# Shaping a minibinder against a NO VEIN C-terminal domain-containing protein

The target was the Protein NO VEIN C-terminal domain-containing protein of Betaproteobacteria bacterium TMED156.

Target sequence: MARNETKLWRKFKEKTPNIIWTRIENSASFGTPDLLGYNKNNTFFTVEMKVIKRYFKFSPHQKSFHIRHPKNSFILAETLAPCSVKLYEGSQILSLVSCTVVPEPLACDFNNISLYLDSL

Starting binder sequence: MEEIMIALAKALLKRSKTPKERRYHRRVGRNIIREYRKRKLSAKSKKAYARALIFILFDMLYNISPEAFEKFLRQHGLEDFYKELEEEQQ

The predicted pose of the binder on its target:
Amino acid sequence: MARNETKLWRKFKEKTPNIIWTRIENSASFGTPDLLGYNKNNTFFTVEMKVIKRYFKFSPHQKSFHIRHPKNSFILAETLAPCSVKLYEGSQILSLVSCTVVPEPLACDFNNISLYLDSL
Amino acid sequence: MEEIMIALAKALLKRSKTPKERRYHRRVGRNIIREYRKRKLSAKSKKAYARALIFILFDMLYNISPEAFEKFLRQHGLEDFYKELEEEQQ
Repeated sequence: MARNETKLWRKFKEKTPNIIWTRIENSASFGTPDLLGYNKNNTFFTVEMKVIKRYFKFSPHQKSFHIRHPKNSFILAETLAPCSVKLYEGSQILSLVSCTVVPEPLACDFNNISLYLDSL
Repeated sequence: MEEIMIALAKALLKRSKTPKERRYHRRVGRNIIREYRKRKLSAKSKKAYARALIFILFDMLYNISPEAFEKFLRQHGLEDFYKELEEEQQ
């Protein structure tokens, strides 16, 4: 796991106290998301973490996962200059890489992202 | 359901082409099973958790080899079970 993603994970875990996280070992090119979450409503969901400078990059297997499994599949994006965090539906993965139309995030900043995931 | 997780973890190991890949597959499988066993959940929630983890393991096997994935489903009679899991994720 990249150092920047490890820092994002620590902040995300700290800011999402109502979610039981399972960190899936993601050092191989499996395409599975980094995280499986379970909230107090008994809803399971996956989160792919990305720290980006300008452009989203996803492996073919990551793209395939989010296309094949659109329900409760999310992408957590952190930009570094300026620092911000946004949550996107995983089904938007091809739109995120295309640069043609940028989809609207589901939530911005950790507090709103936490509330969104808690409500699932 | 833990039996299915163990069988999937073994199938990932069997499809390891290098020692480095084998170490990754072993660690991933062990971690998922350890996380499953560790969580103190109601019987209903534990069942849902197992189904979510099994779905993740199936996806990993598919990414390694769609052929191995199909063979695993046939060998274990899990075609209808996987279809059910997939529909839950729609």

All structures and binding effects here were predicted rather than measured, and may be mistaken.

## The contact faces of helices 2 and 3

Trial 1 made the binder mutations H25W and L53W. H25, in helix 2, had rested against target F30, and L53, in helix 3, against target L36. Swapping in both tryptophans gave a far weaker predicted binder. Each kept its partner and W53 also reached target I24, but binder E35 and R39 lost their hold on target I20, W21 and T22. The added bulk may have displaced that edge of the binder, though neither mutation was tested alone.

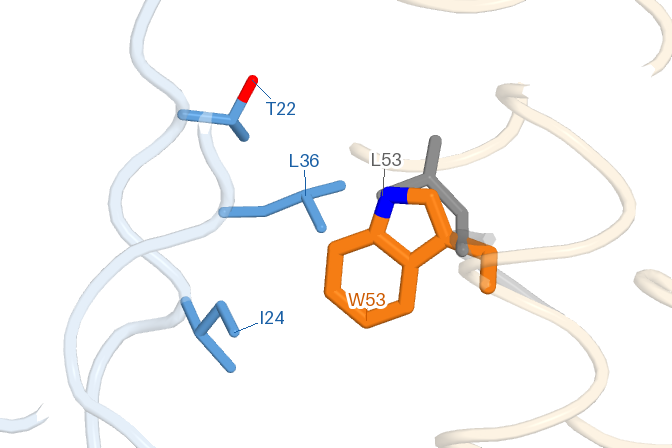
L53W near target T22, I24 and L36, with the old side chain in gray, the new one in orange and target residues in blue. Throughout, dashed lines are the polar contacts of just the one model drawn; the text follows the consensus of the predictions, so the two can differ.

Trial 2 combined Y49L, A52V and Q90L. Binder Y49 and A52 had both touched target L36 and F44, with Y49 also hydrogen bonding to target T22, while Q90 had grazed target R68 and K71. Modelled in the complex, the variant seemed a weaker binder. V52 kept its partners and L90 remained peripheral, but L49 retained only target F44. Losing the tyrosine's reach and hydroxyl group was a plausible, unproven cause.

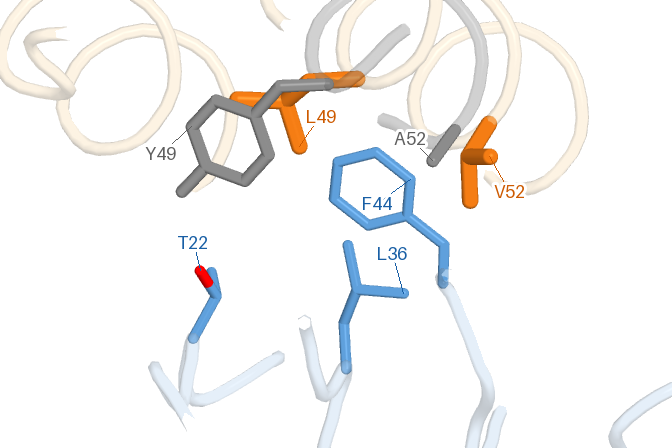
Y49L and A52V beside target T22, L36 and F44.

Trial 3 paired R39M with N63D. Binder R39 had touched target I20 and hydrogen bonded to the backbone of W21, while binder N63 had hydrogen bonded to target H61. When both mutations were introduced, predicted binding improved, and the variant became the parent sequence. M39 kept only the contact with target I20. D63 lay against target F30 and H61, hydrogen bonded to the G31 backbone and formed a salt bridge with R68. A carboxylate beside that arginine probably helped, although M39 may have contributed.

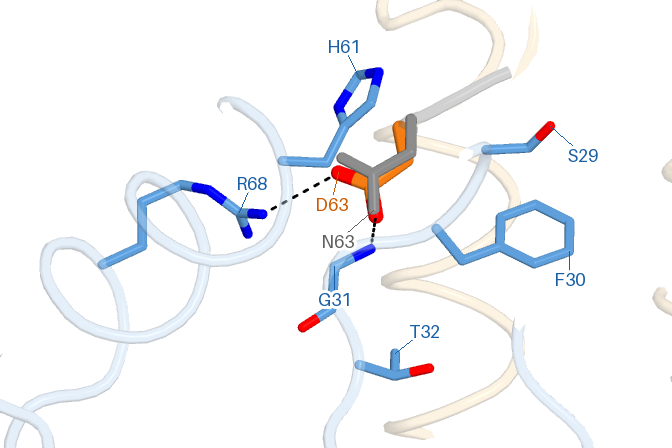
N63D among target F30, G31, T32, H61 and R68.

Trial 4 made A48Q, where the binder's alanine had touched target F44. The variant showed essentially unchanged predicted binding and was not kept. Q48 met the same ring, suggesting that a longer side chain fitted here but added little.

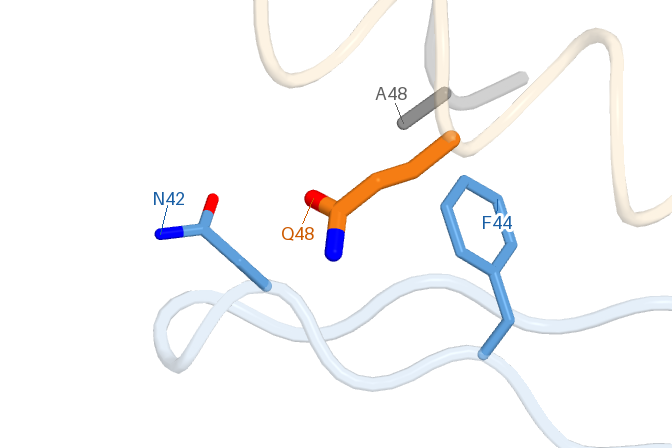
A48Q beside target N42 and F44.

Trial 5 placed M5E in binder helix 1, where methionine had made no lasting target contact. Checked in silico, it looked like a large downgrade. E5 also stayed clear of the target, yet binder I56 lost target T32 and L36, and the contacts of binder S45 shifted. Direct contacts did not explain the result, but a charge may have disturbed the binder's own hydrophobic packing.

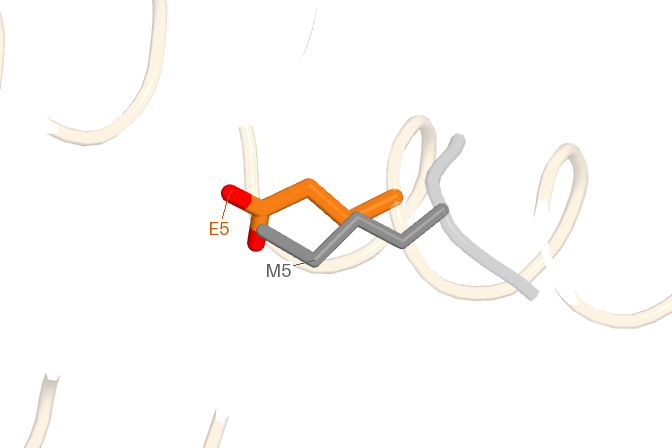
M5E, with no target residue near enough to be drawn.

Trial 6 tested N31S. Binder N31 had hydrogen bonded to the backbone of target R23 and leaned on E25. The model returned about the same binding, and the parent sequence stood. S31 still touched target E25 but lost the hydrogen bond, which had apparently contributed little.

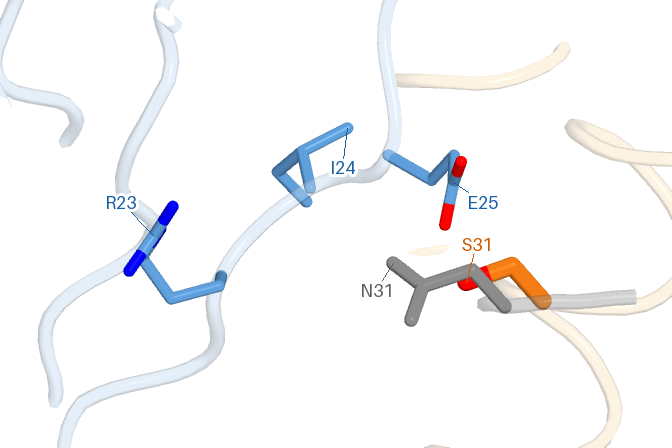
N31S beside target R23, I24 and E25.

## The binder's tail and the target's loops

Trial 7 made Q90W at the binder's C terminus, where glutamine had only brushed target R68 and K71. Swapping in tryptophan gave a stronger predicted binder, and the mutation joined the parent sequence. W90 settled against target L36, F44, F45, T46, H69 and N72, and hydrogen bonded to the N72 backbone. The large ring probably anchored the tail on a partly aromatic surface that glutamine had left unused.

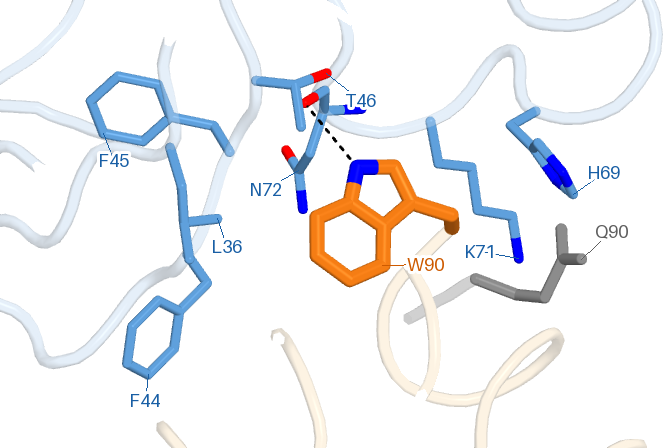
Q90W with target L36, F44, F45, T46, H69, K71 and N72.

Trial 8 combined D59S and Q89W. Binder D59 had touched target T32 and F65, formed a salt bridge with R68 and hydrogen bonded to H69. Binder Q89 had made a backbone hydrogen bond to target N72. In the modelled complex, this variant seemed to bind more weakly. S59 hydrogen bonded to target R68 and H69, W89 reached only target F44, and binder H25 and M60 left target F30. The lost charge pairing was a likely cost, though the mutations were not separated.

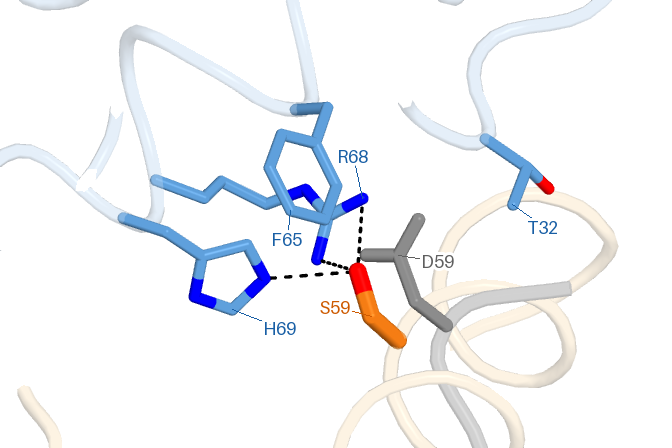
D59S among target T32, F65, R68 and H69.

Trial 9 made V28W in helix 2, where valine had rested on target F30. With this mutation introduced, predicted binding weakened sharply. W28 met target I24 instead, while binder E35, A48 and I56 lost target T22, F44 and T32, respectively. The ring was probably too large to fit without shifting the helices on the target.

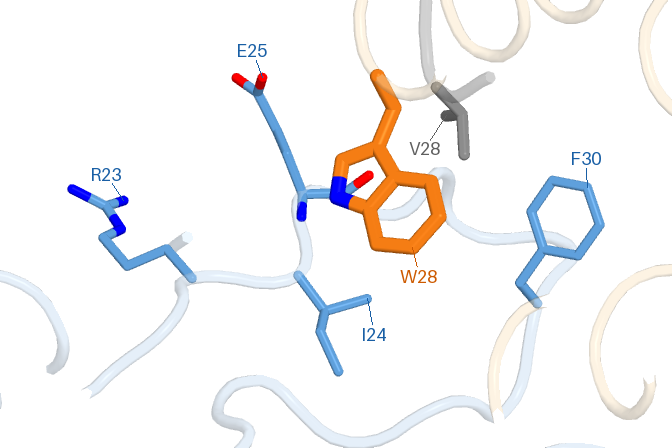
V28W near target R23, I24, E25 and F30.

Trial 10 tested Y62R, replacing a binder tyrosine that had lain against target R68. The variant showed reduced binding in the prediction. R62 found no steady partner, and binder A48 and A52 slipped from target F44 and L36, respectively. Lost packing and repulsion between the arginines may have mattered, at least in this parent sequence.

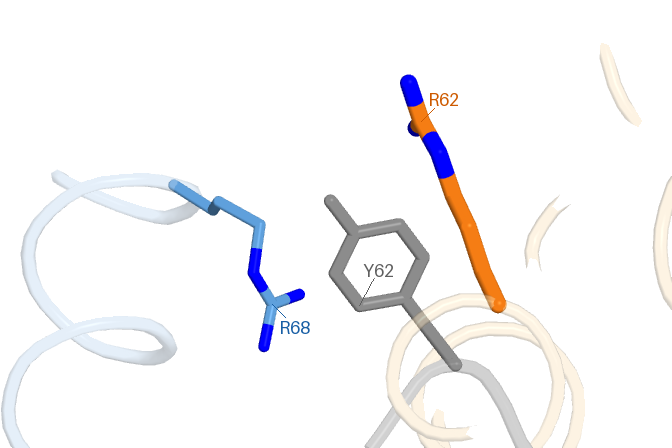
Y62R beside target R68.

Trial 11 brought together N31H, E88P and Q89W. In the parent sequence, N31 had only skimmed target R23 and E25, E88 had lacked a steady contact, and Q89 had made its backbone hydrogen bond to target N72. In silico, the combination looked like an upgrade, and all three mutations were carried forward.

H31 hydrogen bonded to the backbone of target R23 and touched I24 and E25, while P88 made a backbone hydrogen bond to target N72. W89 covered target F44, F45, T46, H69 and N72 and bonded backbone to backbone with K71. It thereby took over much of the site of binder W90, which moved to target P70. Proline may have stiffened the tail in a useful shape, but no single mutation could be credited.

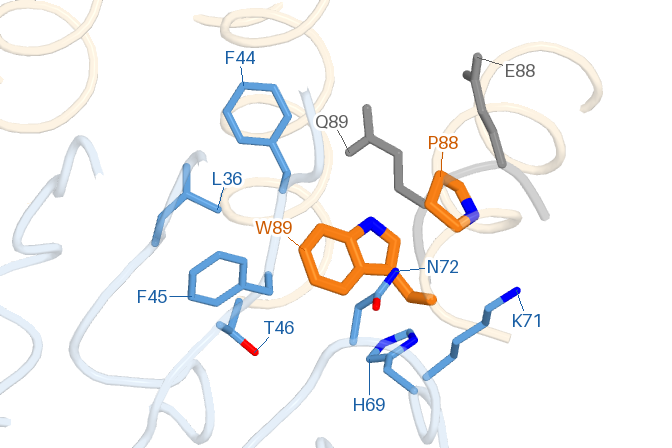
Q89W and E88P near target F44, F45, T46, H69, K71 and N72, with the old binder laid onto the new pose.

## Helix 3 and its flanks

Trial 12 combined A11I, F55L and L61I. Of these binder residues, only F55 had steadily touched the target, at F65 and H69. The model reported impaired binding. None of the new side chains held a target contact, binder P88 lost its hydrogen bond to target N72, and binder W89 left target H69. Removing the phenylalanine ring may have loosened the neighboring tail, although the isoleucines could also have altered the fold.

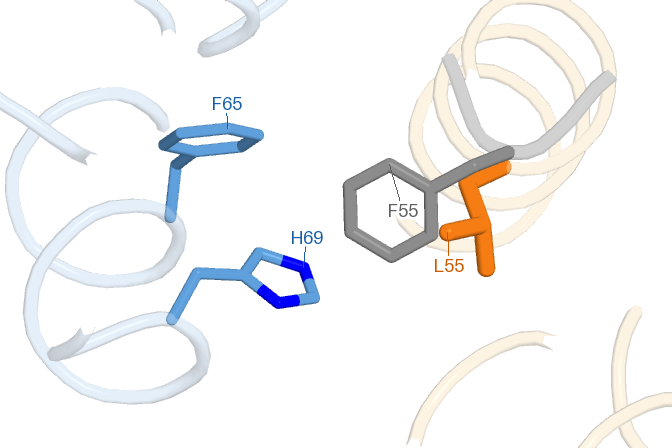
F55L near target F65 and H69.

Trial 13 made S45E, where the binder's serine had touched and hydrogen bonded to target Y38. Swapping in glutamate left predicted binding much like that of the parent sequence, which was retained. E45 lay against target Y38 without the hydrogen bond, suggesting a tolerant position.

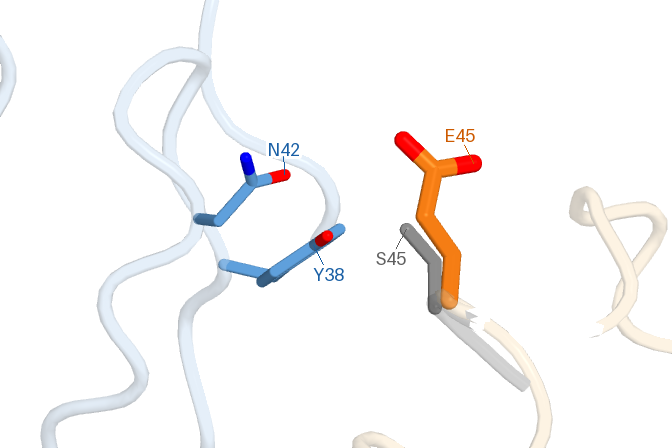
S45E beside target Y38 and N42.

Trial 14 joined S45E to A48Q and E67K. Binder S45 had engaged target Y38, A48 had touched target F44, and E67 had made no steady contact. Modelled with the target, the variant seemed no different as a binder and was set aside. Here E45 kept the hydrogen bond to target Y38, Q48 grazed target F44 and K67 stayed free. These sites probably had enough exposure to solvent to accept long polar side chains.

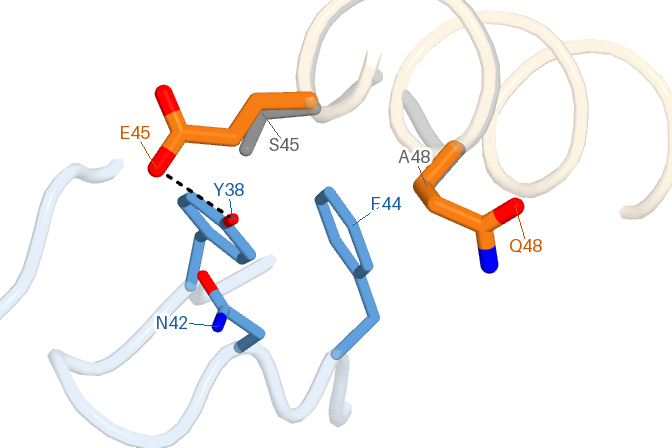
S45E and A48Q near target Y38, N42 and F44.

Trial 15 combined Y24A, S45E and Y62R. Binder Y24 had touched target F30 and hydrogen bonded to N26 and the S27 backbone, while binder S45 and Y62 had met target Y38 and R68. When these mutations were introduced, predicted binding stayed about the same, and none was kept.

A24 scarcely reached target S27, E45 held target Y38, and R62 lay against target R68 despite their like charges. Binder E86 also gained a contact with target H69. The contacts did not explain why losing both tyrosines cost so little, but the effect of Y62R apparently depended on the surrounding sequence.

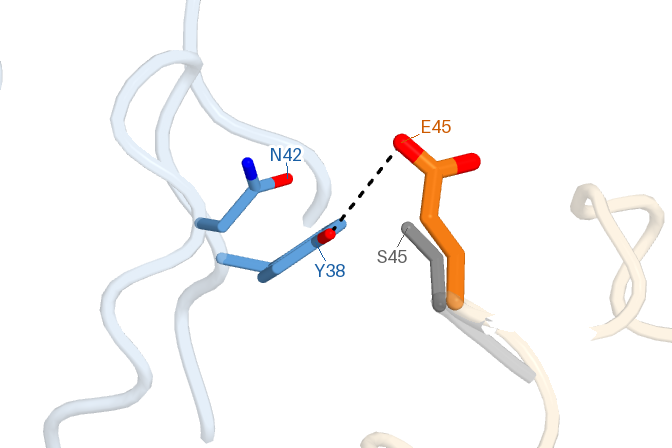
S45E with target Y38 and N42.

Trial 16 made A48Q, F55L and K71E. Binder A48 had touched target F44, and F55 had touched target F65 and H69, while the binder's own K71 had lacked a steady target contact. The variant showed reduced computed binding. Q48 kept its partner, E71 found none, and L55 reached only target H69. The tail lost its backbone hydrogen bonds to target K71 and N72. Since A48Q had been neutral before, suspicion fell on F55L, though K71E was not excluded.

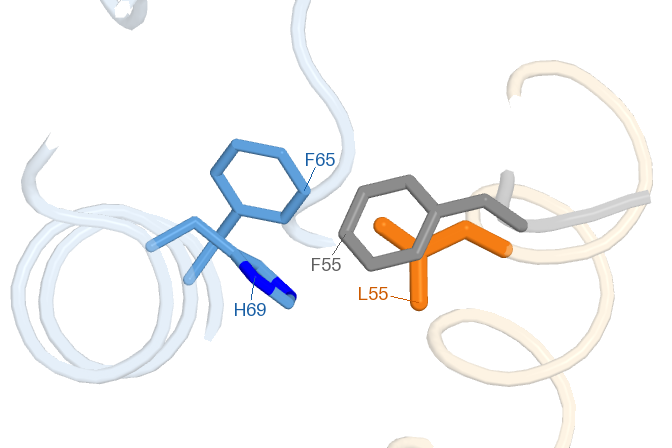
F55L beside target F65 and H69.

Trial 17 paired V28T with F55L. In this parent sequence, V28 had lightly touched target E25, and F55 had rested on target F65 and H69. The model returned severely impaired binding. T28 grazed target I24 and E25, and L55 had no steady partner. Binder H25 lost target F30, and binder I56 and D59 lost target T32. Threonine resembles valine in shape, so its polarity may have compounded the loss of the aromatic ring.

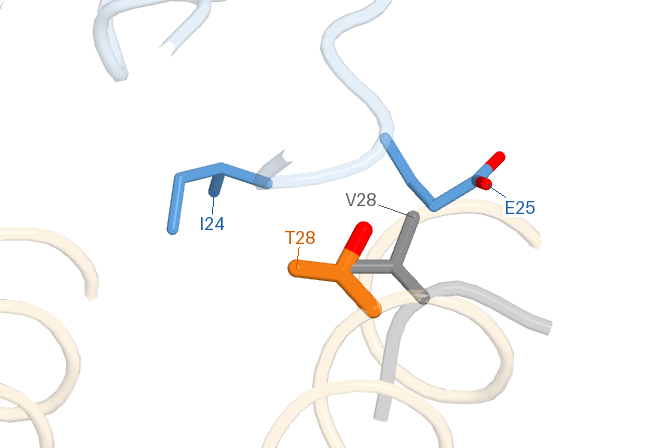
V28T near target I24 and E25.

## The interface as a whole

The best design came from trial 11 and carried N31H, R39M, N63D, E88P, Q89W and Q90W. It was predicted to bind far better than the starting design, with a confidently modelled interface.

Final binder sequence: MEEIMIALAKALLKRSKTPKERRYHRRVGRHIIREYRKMKLSAKSKKAYARALIFILFDMLYDISPEAFEKFLRQHGLEDFYKELEEPWW

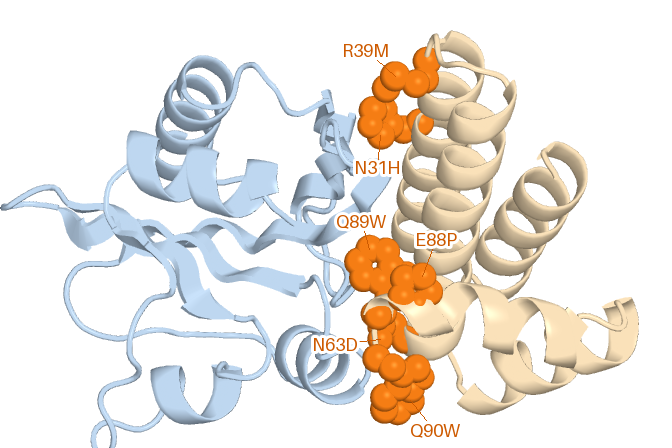
The final complex, with the target in pale blue, the binder in pale orange and side chains that differ from the start as orange spheres.

The predictions favored a hydrophobic face on helix 3, with binder Y49, A52, L53 and I56 covering the strands around target I24, L36 and F44, and binder M60 and I64 meeting target F30. Beside it, they favored aspartates at binder positions 59 and 63, paired with target R68. An aromatic ring at binder position 55 appeared to suit target F65 and H69, since every variant containing F55L fared worse, although it was never tested alone.

The most clearly attributable predicted gain came from placing a tail tryptophan on the patch around target F44, F45, T46 and H69. Binder W90 filled it first, and W89 did so in the best design, accompanied by P88 and by H31 in helix 2. Binder positions 45 and 48 accepted longer polar residues without benefit.

The predictions disfavored tryptophan at binder position 28, where a small nonpolar residue seemed safest, as well as paired tryptophans at 25 and 53. Arginine at binder position 62 was neutral at best. They also argued against glutamate in place of binder M5, even though that residue made no steady contact with the target.